# Fitting a nanobody to a charged helical surface

Exposed helices pose an awkward chemical problem. Their leucines and valines lie among charged and polar side chains that water already serves well, so a binder must cover the greasy patches while finding partners for the polar groups it buries. Our target is a coiled coil domain-containing protein from Desulfovermiculus, and our binder is a nanobody.

Target sequence: MRTREEYIQDLKEKLDELNSKIDELQLQGKLAEMESRQEYEQQVQKFTDRRDEILERLNKMRDSSDEAWEDLRKGVDQAWSHLKEAFEQARSHFK

Starting nanobody: DVQLVESGGGLVQPGGSLRLSCAASESIIRYNAIAWYRQGPGEQRELVAVIFTRGTIDYADSVKGRFTISRDNAKNMVYLLMSNLRPEDTAVYYCNRFLRGPWGQGTQVTVSS

All structures and binding effects here are computed, not measured, and may be mistaken. Numbering is sequential along each chain and follows no antibody scheme. Each round edits the current lead, the best binder so far, and its edits carry forward only if the variant takes over.

## The three binding loops

### Round 1

Problem: The starting nanobody has no reliable pose, so we cannot say what its Tyr31 in CDR1 or Thr56 in CDR2 touches. What does Y31F+T56K do?

Solution: It is predicted to strengthen binding greatly, and the variant becomes the current lead. Phe31 rests against target Val44 and makes a backbone hydrogen bond with target Arg51. Lys56 forms a salt bridge with target Glu56, despite target Lys60 nearby. Either nonpolar contact or charge pairing could explain the gain.

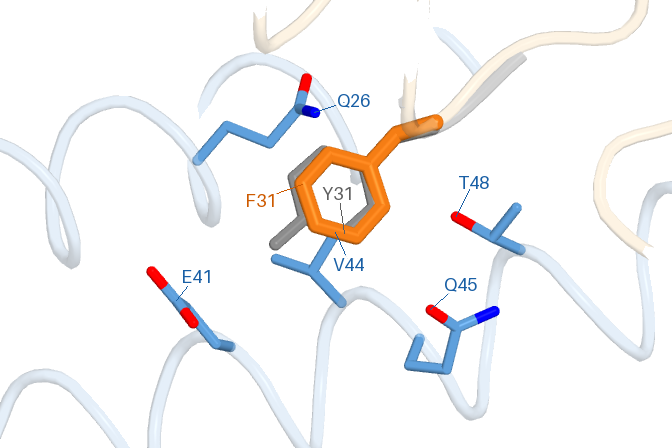
Y31F beside target Val44 and Gln45, with the old side chain gray, the new one orange and target residues blue. Each close-up shows one of several predicted models, with close polar atoms joined by dashes; the discussion ignores those that don't recur across predictions.

### Round 2

Problem: Binder Asn32 hydrogen-bonds to target Arg51, while Phe98 in CDR3 lies against target Leu55 and Asn59. How does N32E+F98A fare?

Solution: The pair is computed to be highly unfavorable, leaving no dependable pose. Glutamate could in principle pair with arginine, but alanine removes a whole ring, and either edit may be responsible.

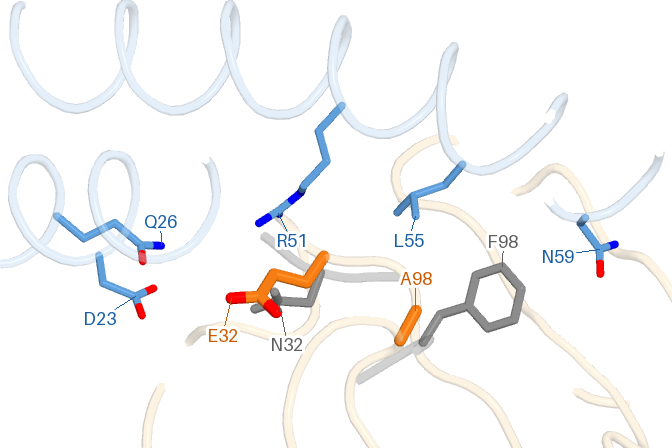
N32E+F98A, laid onto the earlier pose, near target Arg51, Leu55 and Asn59.

### Round 3

Problem: Binder Ala33 grazes target Asp52 and Leu55, binder Val50 has no lasting contact, and binder Phe52 covers target Asp52, Leu55 and Glu56. What follows from A33S+V50A+F52Y?

Solution: Predicted binding weakens sharply, and the pose becomes uncertain. The added hydroxyls may lack partners, or the smaller residue at 50 may leave CDR2 less supported.

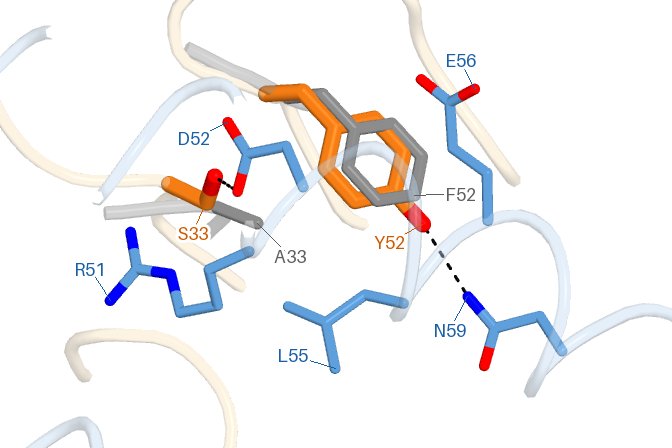
A33S+F52Y near target Asp52, Leu55 and Glu56.

### Round 4

Problem: Arg100 in CDR3 leans on target Asn19 and sits near another positive charge, target Arg51. Does R100L help or hurt?

Solution: It is computed to be unfavorable. Leu100 only brushes target Lys12, Leu15, Asp16 and Asn19. The charge conflict goes, but leucine seems to bring greasy bulk to a mostly polar patch without fitting it.

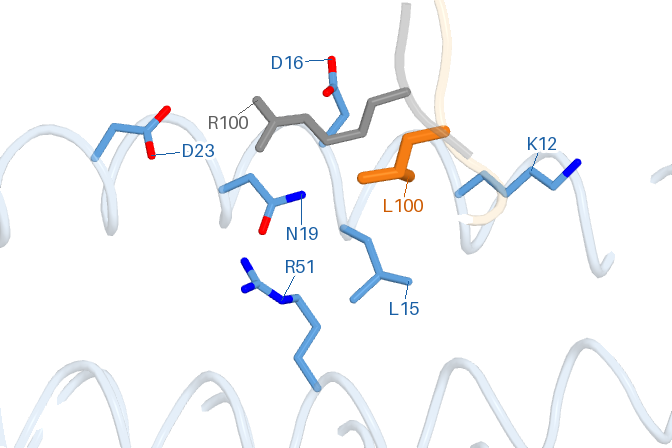
R100L near target Lys12, Asp16, Asn19 and Arg51.

## The surface around target Val44 and Asp52

### Round 5

Problem: In CDR1, Ser27 skims target Gln26 and Phe31 meets target Val44 and Arg51. Binder Phe52 covers target Asp52, Leu55 and Glu56. What do you expect of S27H+F31I+F52K?

Solution: These edits are predicted to weaken binding severely, and no trustworthy pose emerges. Removing two contacting rings is a plausible cause, though we cannot divide the blame.

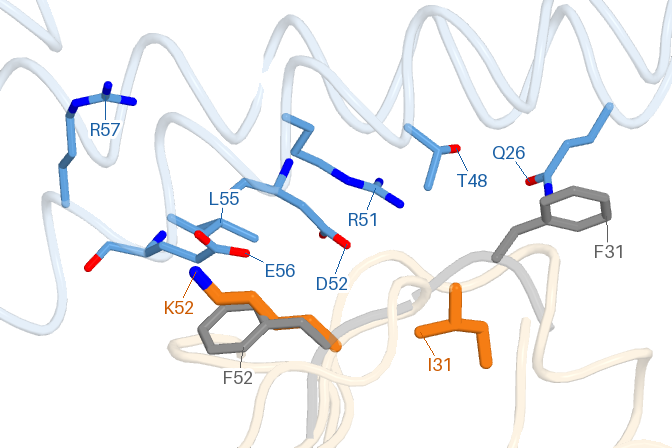
F31I+F52K, laid onto the earlier pose, near target Arg51, Asp52 and Leu55.

### Round 6

Problem: Binder Thr53 nestles against target Asp52 with both backbone and side-chain hydrogen bonds. Binder Arg97 has no steady partner on the target. What about T53S+R97K?

Solution: The computed effect is strongly unfavorable, with the pose unresolved. Hydroxyl and charge both survive, so threonine's methyl group or arginine's shape may matter.

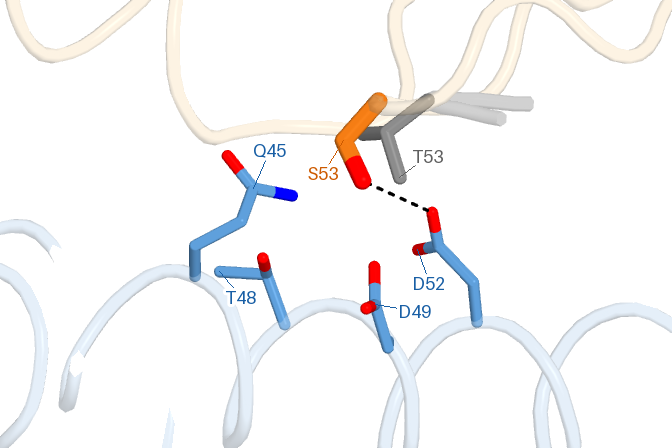
T53S near target Thr48, Asp49 and Asp52.

### Round 7

Problem: Binder Phe52 touches two target acids, Asp52 and Glu56, along with Leu55. What happens with F52K alone?

Solution: It is predicted to weaken binding greatly, and the nanobody can no longer be placed reliably. The ring probably supplies a broad nonpolar face for the leucine and the acids' carbon stems, which a flexible lysine cannot match.

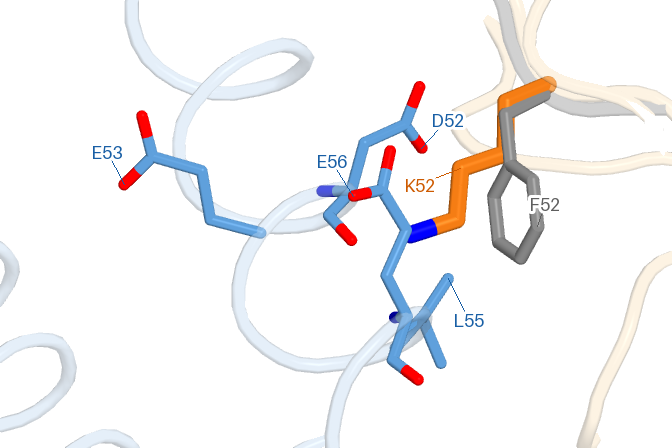
F52K, laid onto the earlier pose, near target Asp52, Leu55 and Glu56.

### Round 8

Problem: Binder Phe31 rests on target Val44 and has a backbone hydrogen bond with target Arg51. Which way does F31R move things?

Solution: It is computed to be very unfavorable. Arg31 keeps both contacts, adding a salt bridge with target Glu41 and a hydrogen bond to target Gln45. However, binder Arg30 loses its own bridge to that glutamate. One bridge merely replaces another, and partly burying a charge beside valine may be costly.

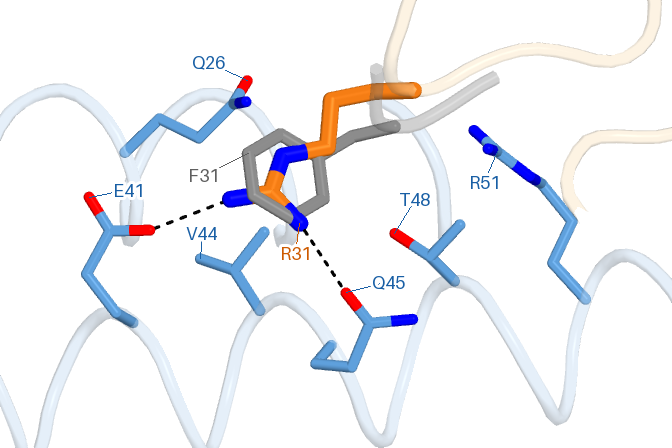
F31R near target Glu41, Val44 and Gln45.

### Round 9

Problem: Binder Phe31 meets target Val44 and Arg51, binder Val50 has no regular contact, and binder Arg54 lies against target Asp49. How does F31K+V50P+R54Y compare?

Solution: The combination is predicted to weaken binding. Lys31 adds a hydrogen bond to target Gln45, and Tyr54 reaches target Asp49, Asp52, Glu53 and Glu56. Yet binder Arg30 and Asn32 lose their links to target Glu41 and Arg51, respectively. Disturbing CDR1 may outweigh the new contacts.

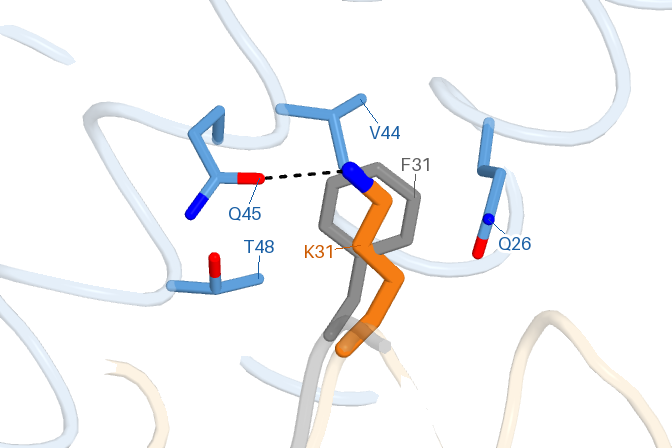
F31K near target Val44 and Gln45.

### Round 10

Problem: Binder Phe31 sits on target Val44, binder Asp58 hydrogen-bonds to target Asn59, and binder Phe98 covers target Leu55 and Asn59. What comes of F31Y+D58T+F98W?

Solution: Predicted binding weakens substantially, with no convincing pose. The enlarged aromatic side chains may not fit, or the aspartate may be missed.

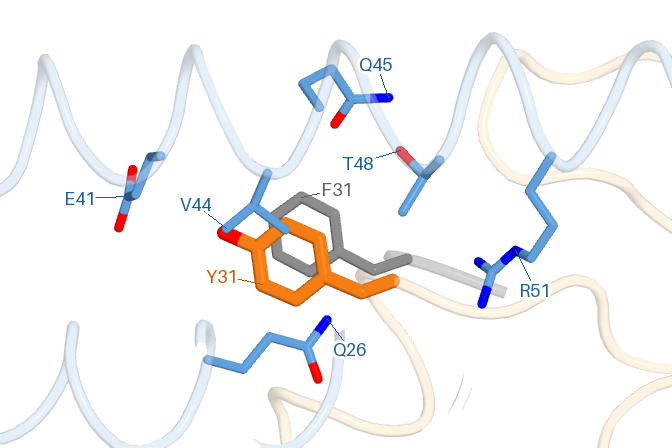
F31Y near target Val44, Gln45 and Arg51.

### Round 11

Problem: Binder Phe52 and Phe98 share target Leu55, among other contacts, and binder Arg54 touches target Asp49. Is F52L+R54Y+F98L a gain or a loss?

Solution: It is computed to be heavily unfavorable, and the placement is uncertain. Leucine may cover the helix less well than a flat ring, although losing a positive charge beside an acid could also contribute.

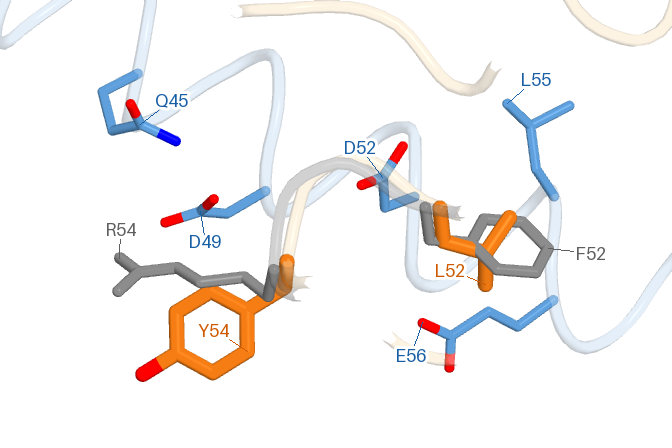
F52L+R54Y, laid onto the earlier pose, near target Asp49, Asp52 and Leu55.

### Round 12

Problem: Return to binder Thr53, which lies against target Asp52 and hydrogen-bonds to it. What does T53L do by itself?

Solution: This edit is predicted to weaken binding sharply, leaving no credible pose. Leucine is larger and has no hydroxyl to offer the aspartate, which suggests a need for a compact hydrogen-bonding residue here.

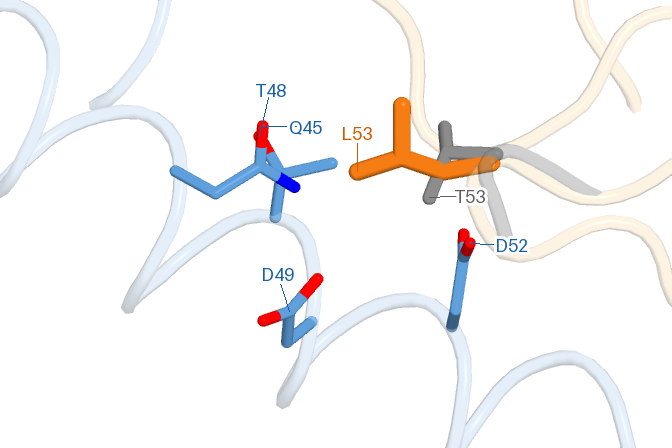
T53L, laid onto the earlier pose, near target Thr48 and Asp52.

## CDR3 and binder position 31

### Round 13

Problem: Gly101 in CDR3 makes no sustained contact with the target. What would you predict for G101T?

Solution: The edit is computed to be favorable and joins the current lead. Thr101 has no steady target contact either, though binder Phe31 now also lies against target Gln45. The contacts do not readily explain the gain; perhaps threonine restricts the loop's motion.

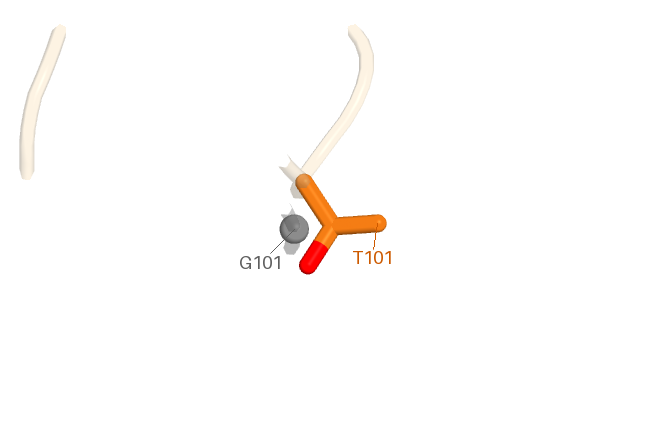
G101T, with no target residue close enough to draw.

### Round 14

Problem: Binder Phe31 now touches target Glu41, Val44 and Gln45, while binder Leu99 meets target Leu58. How does F31L+L99F turn out?

Solution: The pair is predicted to weaken binding. Leu31 contacts target Gln26 and Val44, and Phe99 spreads across target Lys12, Leu55, Leu58 and Asn59. Meanwhile binder Arg100 loses a salt bridge with target Asp23, so the new ring and its arginine neighbor may be hard to accommodate together.

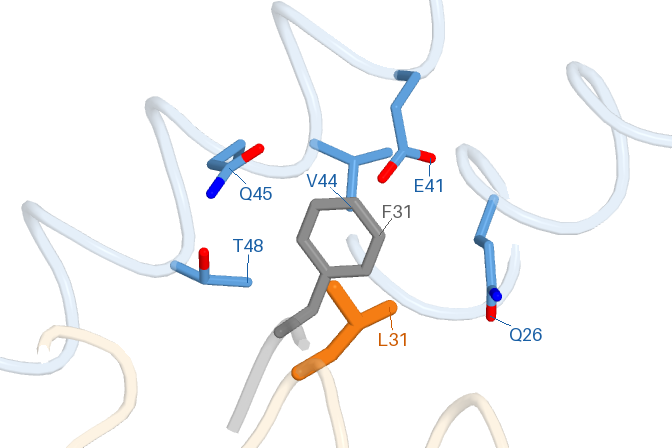
F31L near target Gln26, Val44 and Gln45.

### Round 15

Problem: Binder Phe31 and Leu99 start with the same contacts as before. Binder Arg100 touches target Asn19 and pairs with target Asp23, close to target Arg51. What about F31L+L99F+R100G?

Solution: This set is predicted to strengthen binding and gives us a new current lead. Leu31 again meets target Gln26 and Val44, Phe99 covers target Lys12, Leu55, Leu58 and Arg62, and Gly100 just grazes target Asp16. Binder Arg97 now lies against target Asn19. Only R100G separates this variant from the previous one, so glycine makes the difference in this setting, possibly by giving its neighbors room to settle.

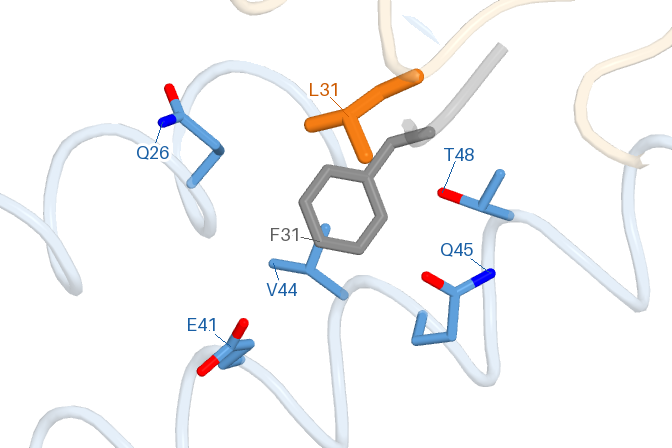
F31L beside target Gln26, Val44 and Thr48.

### Round 16

Problem: Binder Leu31 has a backbone hydrogen bond with target Arg51, binder Thr53 holds target Asp52, and binder Arg97 now forms a salt bridge with target Asp23. Where does L31P+T53A+R97L take us?

Solution: The result is computed to be deeply unfavorable, without a reliable pose. Proline constrains the backbone, alanine lacks the hydroxyl and leucine lacks the charge, so any of the three loops could have lost an anchor.

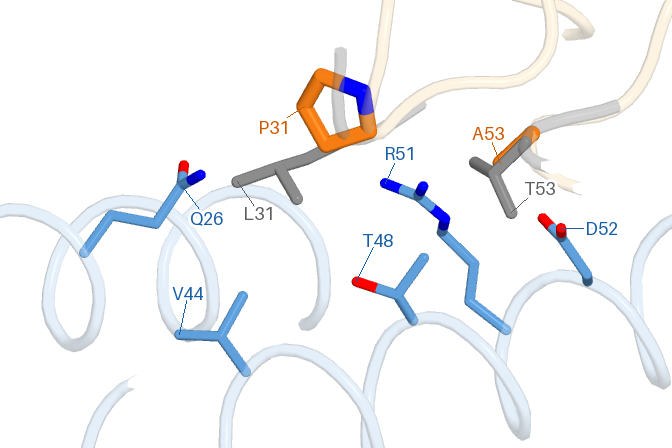
L31P+T53A near target Val44, Arg51 and Asp52.

## Around target Gln26, Asn59 and Asp16

### Round 17

Problem: Binder Ser27 rests against target Gln26, and binder Val50 still has no consistent target contact. What does S27H+V50N bring?

Solution: It is computed to be favorable, and both edits enter the current lead. His27 stays against target Gln26, while Asn50 finds no steady target partner. Binder Leu31, Lys56 and Phe99 gain contact with target Thr48, Glu56 and Asn59, respectively, although binder Asp58 loses its hydrogen bond and binder Thr53 leaves target Thr48. Either edit may have subtly reseated the interface.

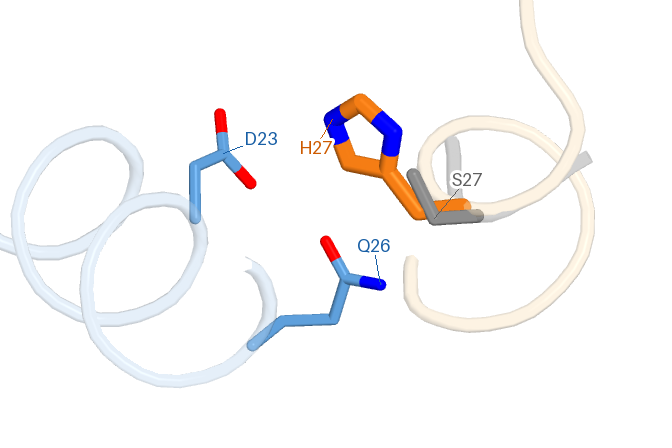
S27H near target Asp23 and Gln26.

### Round 18

Problem: Binder Phe52 covers target Asp52, Leu55 and Glu56, binder Asp58 lightly touches target Asn59, and binder Phe99 spans target Lys12, Leu55, Leu58, Asn59 and Arg62. How does F52L+D58L+F99W fare?

Solution: It is predicted to weaken binding greatly. Leu58 in the binder meets target Asn59, but Leu52 loses target Asp52, and Trp99 shifts toward target Ile8, leaving target Leu55, Asn59 and Arg62. All three new residues are hydrophobic, so the trouble may lie in their shapes.

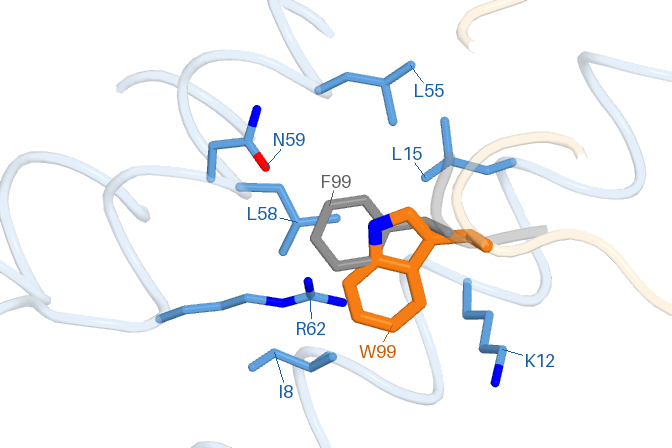
F99W near target Ile8, Lys12, Leu55 and Leu58.

### Round 19

Problem: Binder His27 contacts target Gln26. Binder Gly100 skims target Asp16, to which binder Thr101 now makes backbone and side-chain hydrogen bonds. What is the effect of H27S+G100R+T101G?

Solution: It is computed to be strongly unfavorable. Ser27 only brushes target Gln26, Arg100 hardly reaches target Asp16, and Gly101 holds nothing steadily. Losing threonine's hydrogen bonds and restoring bulk at 100 may both contribute.

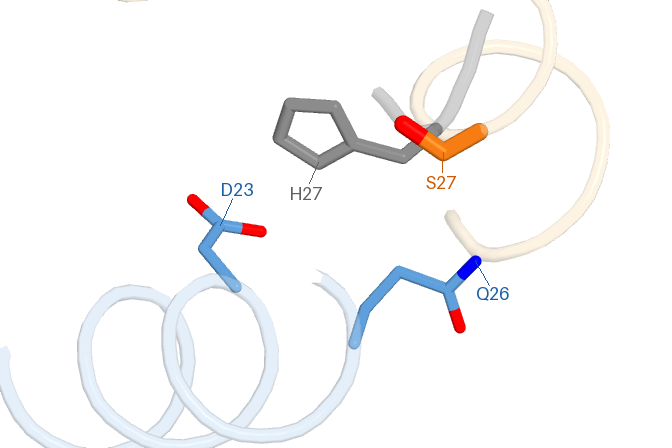
H27S near target Asp23 and Gln26.

## The whole interface

The best design overall comes from round 17. It carries S27H+Y31L+V50N+T56K+L99F+R100G+G101T, has a confidently modelled interface, and is predicted to bind far more strongly than the start.

Final nanobody: DVQLVESGGGLVQPGGSLRLSCAASEHIIRLNAIAWYRQGPGEQRELVANIFTRGKIDYADSVKGRFTISRDNAKNMVYLLMSNLRPEDTAVYYCNRFFGTPWGQGTQVTVSS

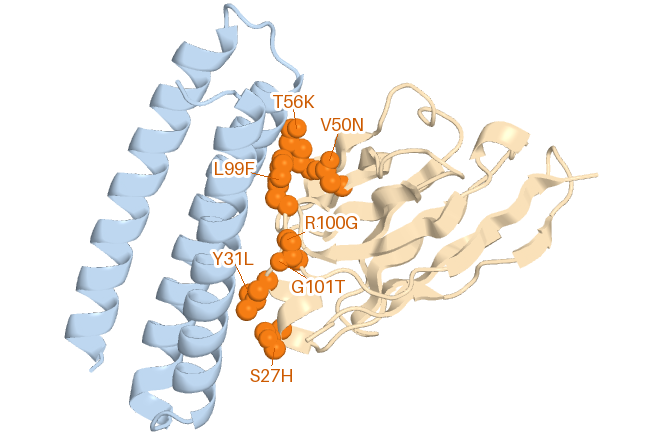
The final complex, with the target pale blue, the binder pale orange and side chains that differ from the start as orange spheres.

What, then, does this target want? The predictions favor phenylalanines at binder positions 52, 98 and 99, gathered around target Leu55, and a nonpolar residue at 31, such as leucine or phenylalanine, against target Val44. Around these they favor matched polar partners: binder Thr53 and Thr101 for target Asp52 and Asp16, binder Asn32 for target Arg51, and binder Arg54, Lys56 and Arg97 for target Asp49, Glu56 and Asp23. Glycine suits binder position 100 alongside Leu31 and Phe99, while binder His27 and Asn50 are supported only as a pair.

Single edits argue against lysine at 52, arginine at 31, and leucine at 53 or 100. Combined edits caution, less directly, against resizing the three phenylalanines. Above all, the predictions favor keeping nonpolar cover at 31 and 52, even where a nearby acid seems to invite a positive charge.